# Nanobody design against ribosomal RNA small subunit methyltransferase D

The target was ribosomal RNA small subunit methyltransferase D from Gammaproteobacteria.

Target sequence: MRQKRQTSASGDYRIIGGQWRGRRLPVADSPGLRPTTDRVRETLFNWLQWDITDARVLDLFAGSGSLGFEAASRGAAQVTLIEAVKSVSKQLQNNVTLLSSENIDVITHNALDWLQTQSAEAYDIVFIDPPFREGLADKTLKLLDEGKWLAADNQVYLETEKEWPLKLPANWRVTKEKTHGQVCFRLLTKDIA

Starting nanobody, numbered sequentially along the chain: QVQLVESGGGLVQAGDSLRLSCAASGLTFSINAMGWFRQAPGREREFVASINEDGDTMYGTDSVKGRFAISRDNAKNTMYLQMNSLKPEDTAVYYCAALGFDSSGKFRRYWGQGTQVTVSS

Folding the sequences together gives this model.
């Protein structure tokens, strides 16, 4: 049937800090796609304030790009955005062009398949904001743990439903945690010997 | 270009106070945030406190909160850490750090050389 539910409220988000502070970026019109709220992004990037500059960043479930673009704005050396949905990925690429960025790569790919099929390279910061209740958090952590995807000094952001049982691979620990409503936000680190 | 110079460290007794200073100098770009980190021998560098250009502060641990107070003088590009009720576990090299834009407009992190604080029991 008809789906004319387009409203101006779903059309963009604002970069909060860094070189693109105040810029607004379009969001693809895709079912269930919503930018991370300003409050959540402010909290996360306050936690990461001293870690982002010169970091290699991986955004595995990029969506609107609100996490990855914010990291790039705040001085990340390299940002890789993984997005499985082609129309969403195209909007991300258009946003890279809008910002004239040279250090953001957009890859249209399933995140789990990408982690299994690519030659690993170490990242300092990884964002994991997957669809809830599909077991993707567990599978992603396993692949990151088994591969060589994390630098020695690493930070992993994980967003999950509140009911997700906190079950981490060996040598992982929670460094920051906050619950808001039905969502839990965590920073994790893997201790690499 | 950008230089951070710490001062105010030294040897003190448990319970004493010290005030650390960090003066930033260099090119014309503004400093967005300044912070203190510390590193004890054989341990990882840890975050102590930071203050942004709006005056918002953060503190790293509960043991630091309430004993240490960070402030800055934006006109002098100088940051201060007032350390009260010092404990032997506060013994470390204290490093100043800053976030700001370099001459190309890139957002960068800068480190000072560090100043030693030693708290005897």
């Amino acid at each position: 049937m008809r789906q004319k539910r387009q409203t101006s409220a779903s059309g963009d988000y604002r970069i909060i800090g860094g070189q693109w502070r105040g810029r607004r970026l379009p969001v693809a019109d895709s079912p269930g796609l919503r930018p991370t709220t300003d409050r959540v992004r402010e909290t996360l990037f306050n936690w990461l304030q001293w870690d982002i500059t010169d970091a290699r960043v991986l955004d595995l479930f990029a969506g609107s790009g609100s996490l990855g673009f914010e990291a790039a704005s705040r001085g990340a050396a390299q940002v890789t955005l993984i997005e499985a949905v082609k129309s969403v990925s195209k909007q991300l690429q258009n946003n890279v062009t809008l910002l004239s960025s040279e250090n953001i790569d957009v890859i249209t790919h399933n995140a789990l398949d990408w982690l299994q099929t690519q030659s690993a390279e170490a990242y300092d910061i990884v964002f994991i904001d997957p669809p809830f209740r599909e077991g993707l958090a567990d599978k992603t952590l396993k692949l990151l743990d088994e591969g060589k995807w994390l630098a020695a000094d690493n930070q992993v952001y994980l967003e999950t439903e509140k009911e997700w049982p906190l079950k981490l691979p060996a040598n992982w620990r929670v460094t920051k945690e906050k619950t808001h409503g039905q969502v839990c936000f965590r920073l994790l680190t893997k201790d690499i010997a | 270009q950008v230089q951070l110079v710490e001062s105010g460290g030294g040897l003190v007794q448990a319970g004493d106070s010290l005030r650390l200073s960090c003066a930033a100098s260099g090119l014309t770009f503004s400093i967005n945030a300044m912070g203190w980190f510390r590193q004890a021998p054989g341990r990882e560098r840890e975050f102590v406190a930071s203050i942004n250009e709006d005056g918002d502060t953060m503190y790293g641990t509960d043991s630091v909160k309430g004993r240490f107070a960070i402030s800055r003088d934006n006109a002098k590009n100088t940051m201060y850490l007032q350390m009260n009720s010092l404990k032997p576990e506060d013994t470390a090299v204290y490093y100043c750090a800053a976030l700001g834009f370099d001459s190309s407009g890139k957002f960068r992190r800068y480190w000072g050389q560090g100043t030693q604080v030693t708290v005897s029991s």

Every structure and outcome described here came from computational prediction, and none was measured.

## Round 1: L99->F

L99->F in CDR3 underperformed the starting design, the first reference, by a wide margin in silico. The leucine had rested against Q49 and W50 in a target helix, and with phenylalanine no reliable complex was predicted. A larger, rigid ring probably did not fit there. L99 stayed.

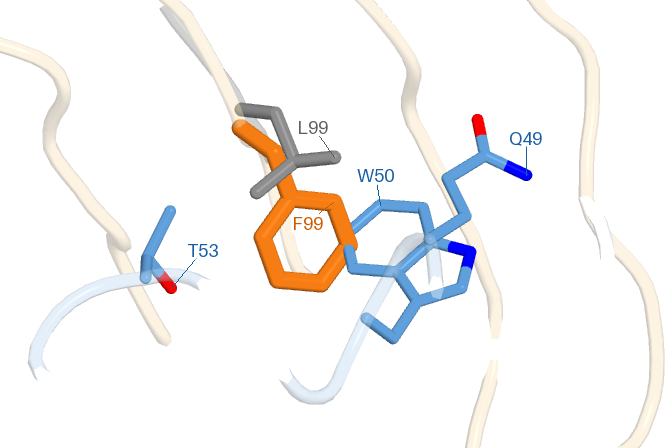
L99->F overlaid on the earlier pose near target Q49, W50 and T53, with the old side chain gray, the new one orange and target residues blue. Dashes in these pictures mark polar contacts in a single prediction; some don't hold up in repeat predictions, and the text doesn't count them.

## Round 2: R109->Y

R109->Y in CDR3 was expected to hurt. The arginine had hydrogen-bonded to the backbone of target W50 and lain against W50 and T53. The tyrosine variant had no dependable pose, perhaps because a stiff ring could not follow the path of a flexible chain. The reference was unchanged.

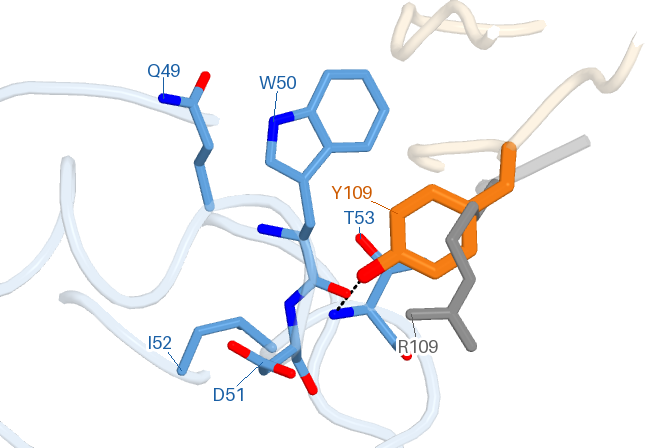
R109->Y beside target Q49, W50, D51 and T53.

## Round 3: E53->R and R108->G

Together, E53->R in CDR2 and R108->G in CDR3 outperformed the reference in silico. Binder E53 had formed a salt bridge with target R21, and R108 one with target D54. Afterwards, R53 placed a like charge near R21, while G108 only grazed target T53. These contacts did not explain the gain, and neither substitution was tested alone. Both were carried forward.

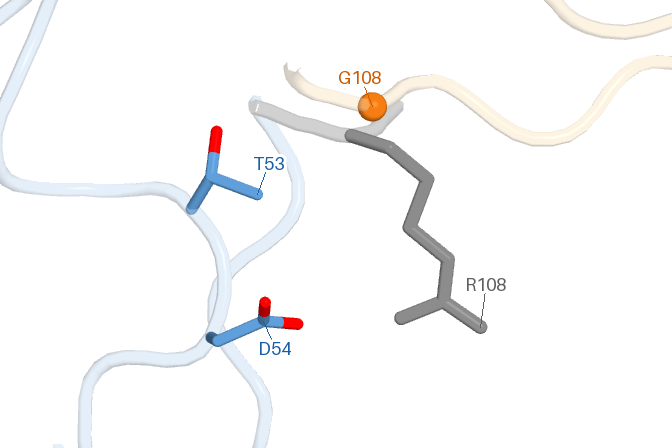
R108->G near target T53 and D54.

## Round 4: A33->V and F107->Y

Combining A33->V in CDR1 with F107->Y in CDR3 made no appreciable difference in silico. Valine kept the alanine's contact with target W50 and also reached Q49, while tyrosine sat against target G18 and R74 as phenylalanine had. The small additions seemed to be tolerated without benefit, and neither was kept.

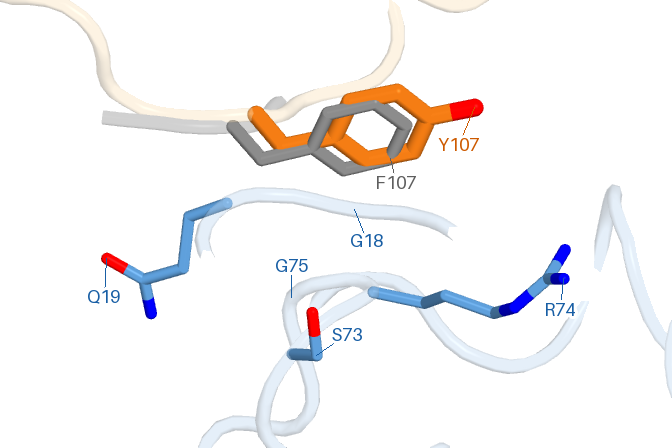
F107->Y among target G18, Q19, S73, R74 and G75.

## Round 5: S50->Q

S50->Q in CDR2 was expected to help greatly. The serine had simply touched target W50. Glutamine preserved that packing and added hydrogen bonds to target Q49, W50 and the backbone of N46. Nearby, binder N52 gained hydrogen bonds to N46 and Q49, and binder M58 met target W47.

The longer side chain, ending in an amide that can both donate and accept hydrogen bonds, apparently reached the helix's polar groups and settled its neighbors against them. This variant became the reference.

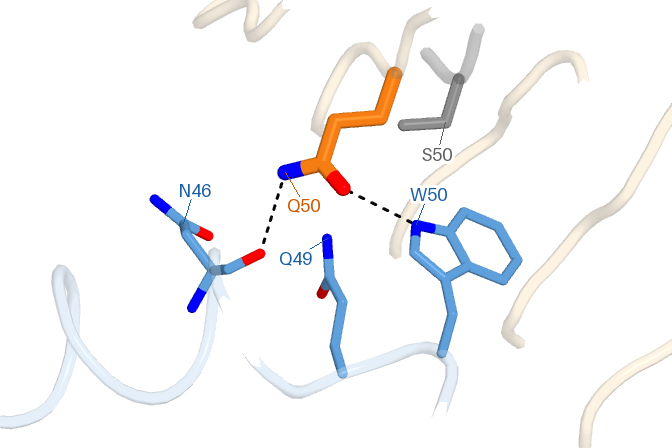
S50->Q facing target N46, Q49 and W50.

## Round 6: N32->D

With N32->D in CDR1, the design outperformed the reference in silico. The asparagine had lacked a stable partner, whereas aspartate formed a salt bridge with target R21 and a hydrogen bond to the backbone of G18. A negative charge on a side chain of nearly the same shape probably suited this arginine-bearing loop. D32 joined the reference.

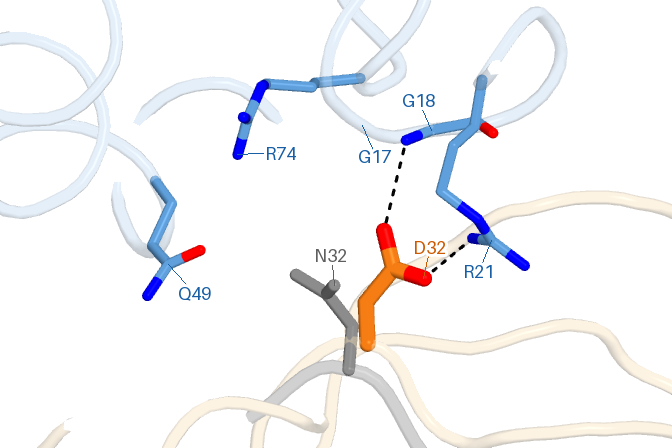
N32->D near target G17, G18, R21, Q49 and R74.

## Round 7: A97->Y and L99->P

The CDR3 pair A97->Y and L99->P was expected to hurt severely. Both original residues had pressed against target W50, with L99 also touching Q49, and the variant could not be placed with confidence. Tyrosine may have crowded the tryptophan, or proline may have distorted the loop, but their effects could not be separated. Both were discarded.

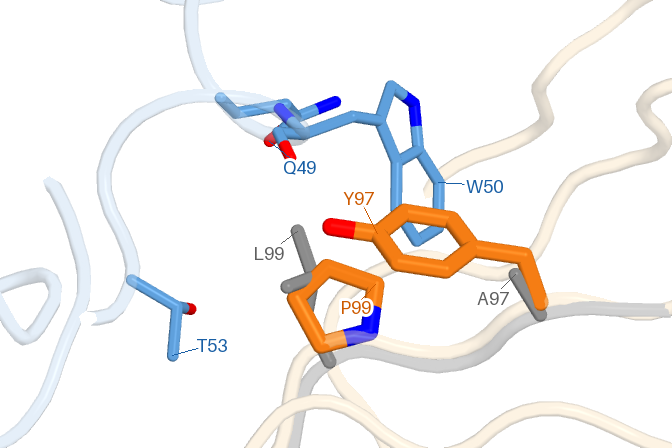
A97->Y and L99->P overlaid on the earlier pose beside target Q49, W50 and T53.

## Round 8: S30->T

The CDR1 substitution S30->T performed on a par with the reference in silico. Serine had only brushed target R21, and threonine made no lasting contact. The position appeared too peripheral for an extra methyl group to matter, and S30 remained.

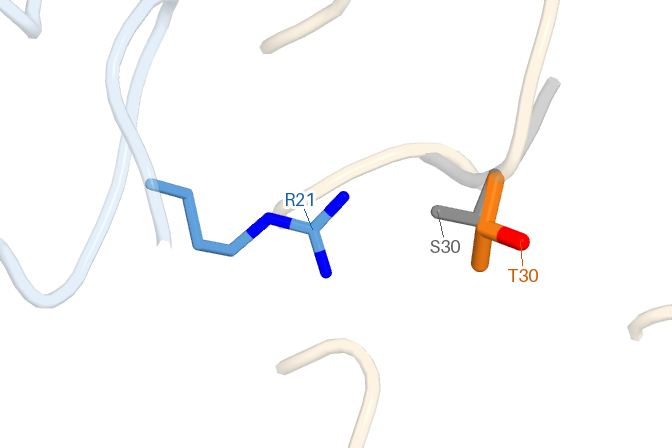
S30->T near target R21.

## Round 9: R53->F

R53->F in CDR2 was expected neither to help nor to hurt. The arginine had leaned on target R21 despite their shared charge, and phenylalanine found no consistent partner. Losing the packing may have offset the relief from repulsion, or the position may have contributed little. The reference kept R53.

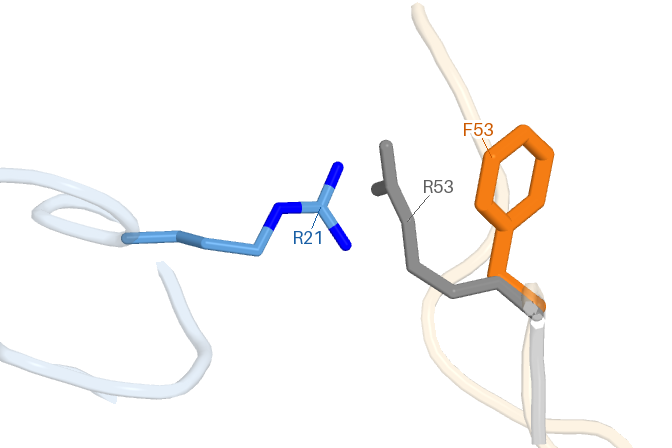
R53->F near target R21.

## Round 10: Q50->N and N52->A

A variant carrying Q50->N and N52->A in CDR2 underperformed badly in silico. Binder N50 still touched target W50 but lacked the glutamine's hydrogen bonds to Q49 and W50, and A52 lost those to target N46 and Q49. Elsewhere, D32 lost its bond to the target G18 backbone and M58 left target N46, although F101 gained contact with G18.

Shortening one amide and deleting the other probably dismantled the polar network along the helix, though the share of each was unknown. Neither was adopted.

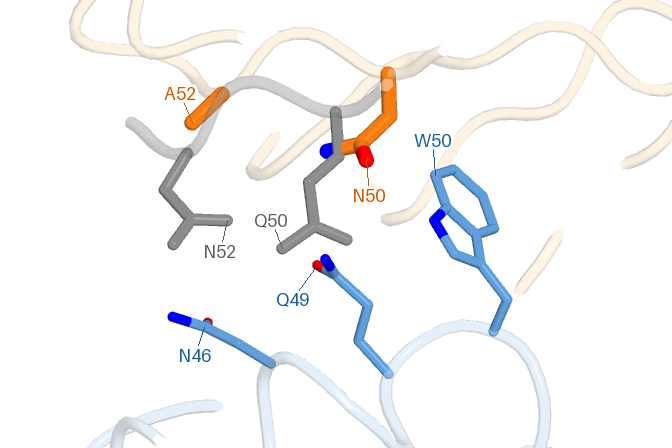
Q50->N and N52->A opposite target N46, Q49 and W50.

## Round 11: N52->D

On its own, N52->D in CDR2 was expected to hurt. The asparagine's hydrogen bonds to target N46 and Q49 disappeared, and aspartate held no stable contact. Its carboxylate cannot normally donate a hydrogen bond, which suggested that these neutral partners needed the amide. The exchange that had suited position 32, facing an arginine, did not transfer here. N52 stayed.

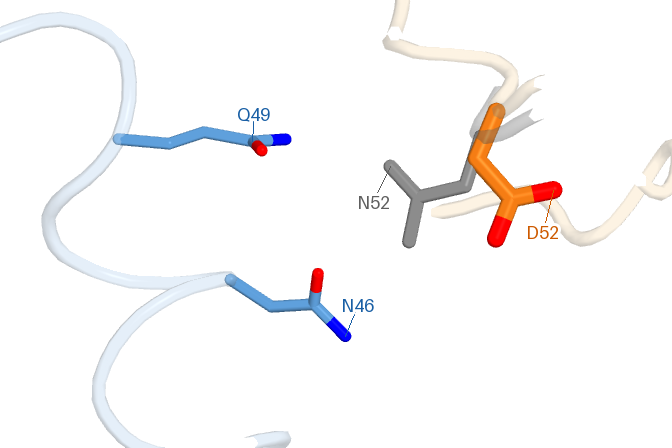
N52->D opposite target N46 and Q49.

## Round 12: R109->L

R109->L in CDR3 left performance in silico essentially level. Leucine gave up the hydrogen bond to the backbone of target W50 but still packed against W50 and T53. Taken with round 2, this suggested that aliphatic packing mattered more than the charge or the hydrogen bond. R109 was retained.

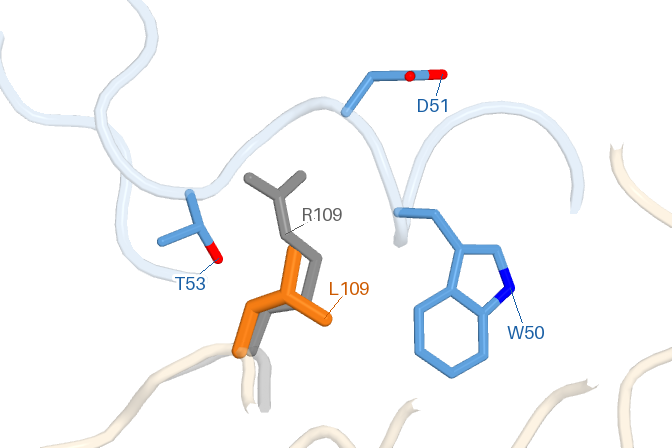
R109->L beside target W50, D51 and T53.

## Round 13: F107->Y

Tested alone, F107->Y in CDR3 again matched the reference in silico. Either ring lay against target G18 and R74, although binder R53 no longer packed against target R21 in the variant. The hydroxyl appeared to add nothing useful, and F107 remained.

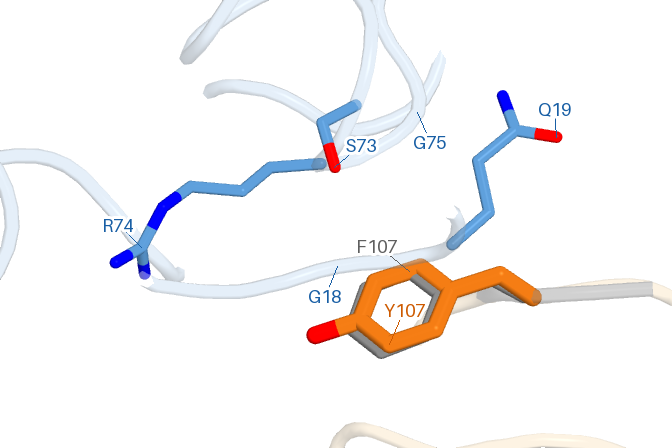
F107->Y beside target G18, Q19, S73, R74 and G75.

## Round 14: M34->I and F107->V

M34->I in CDR1 with F107->V in CDR3 was expected to hurt considerably. Position 34 skimmed target W50 both before and after. Valine, however, touched target G75 in place of G18 and R74. Binder D32 also lost its salt bridge with R21 and R109 its packing on W50, while F101 picked up G18.

Removing a ring that could lie flat against glycine and arginine was a plausible cause, but M34->I might also have disturbed the nanobody's core. Both were dropped.

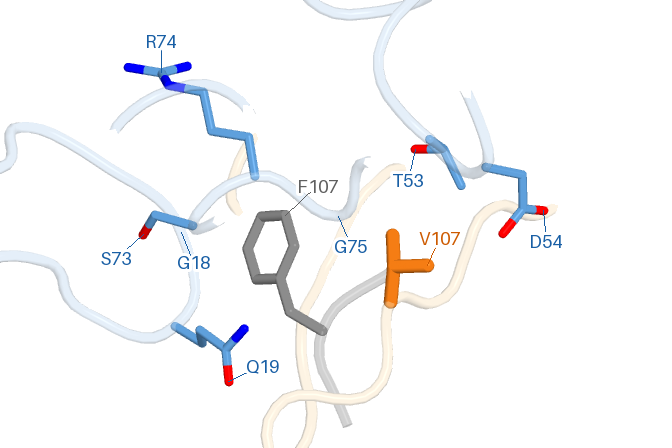
F107->V among target G18, Q19, T53, R74 and G75.

## Round 15: A98->R

A98->R in CDR3 underperformed in silico. Alanine and arginine each made only glancing contact with target W50, so the contacts offered no explanation. A long, charged side chain may have disturbed the base of the loop. A98 stayed.

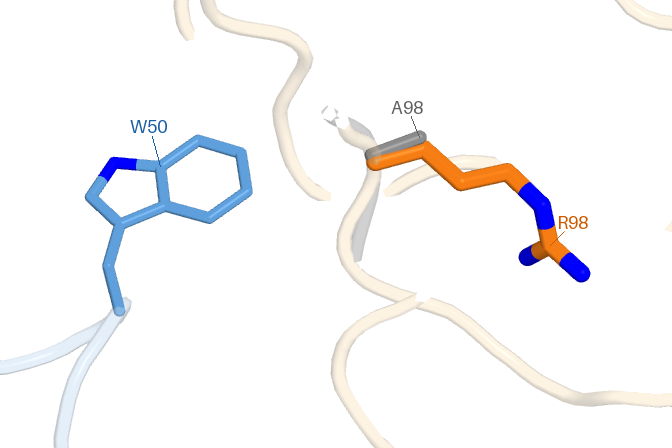
A98->R near target W50.

## The final design and the target's preferences

The best design was the reference from round 6, carrying N32->D, S50->Q, E53->R and R108->G. It far outperformed the starting nanobody in silico, and its interface was predicted with confidence.

Final sequence: QVQLVESGGGLVQAGDSLRLSCAASGLTFSIDAMGWFRQAPGREREFVAQINRDGDTMYGTDSVKGRFAISRDNAKNTMYLQMNSLKPEDTAVYYCAALGFDSSGKFGRYWGQGTQVTVSS

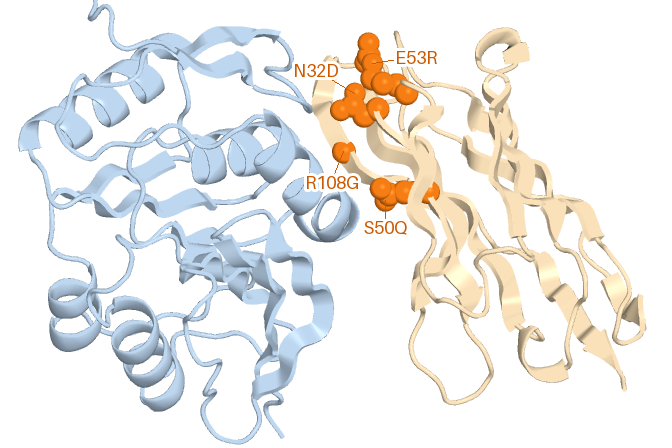
The final complex, with the target pale blue, the binder pale orange and side chains that differ from the start as orange spheres.

The predictions favored a close, largely nonpolar enclosure for target W50, built from binder A33, A97, L99, the stalk of R109 and framework F37 and F47. Position 109 accepted either arginine or leucine. Along the same target helix, they favored glutamine at binder 50 and asparagine at 52 for hydrogen bonding around N46 and Q49, with M58 against N46 and W47.

Facing the target loop, the models preferred aspartate at binder 32 for G18 and R21, and an aromatic ring at 107 between G18 and R74, while F101 covered Q19. Binder positions 30 and 53 appeared to matter little, and the starting salt bridges from 53 and 108 were dispensable.

The predictions argued against aromatic rings at binder 99 or 109, arginine at 98 and aspartate at 52. They also disfavored three combinations whose members were not tested singly: tyrosine at 97 with proline at 99, asparagine at 50 with alanine at 52, and isoleucine at 34 with valine at 107.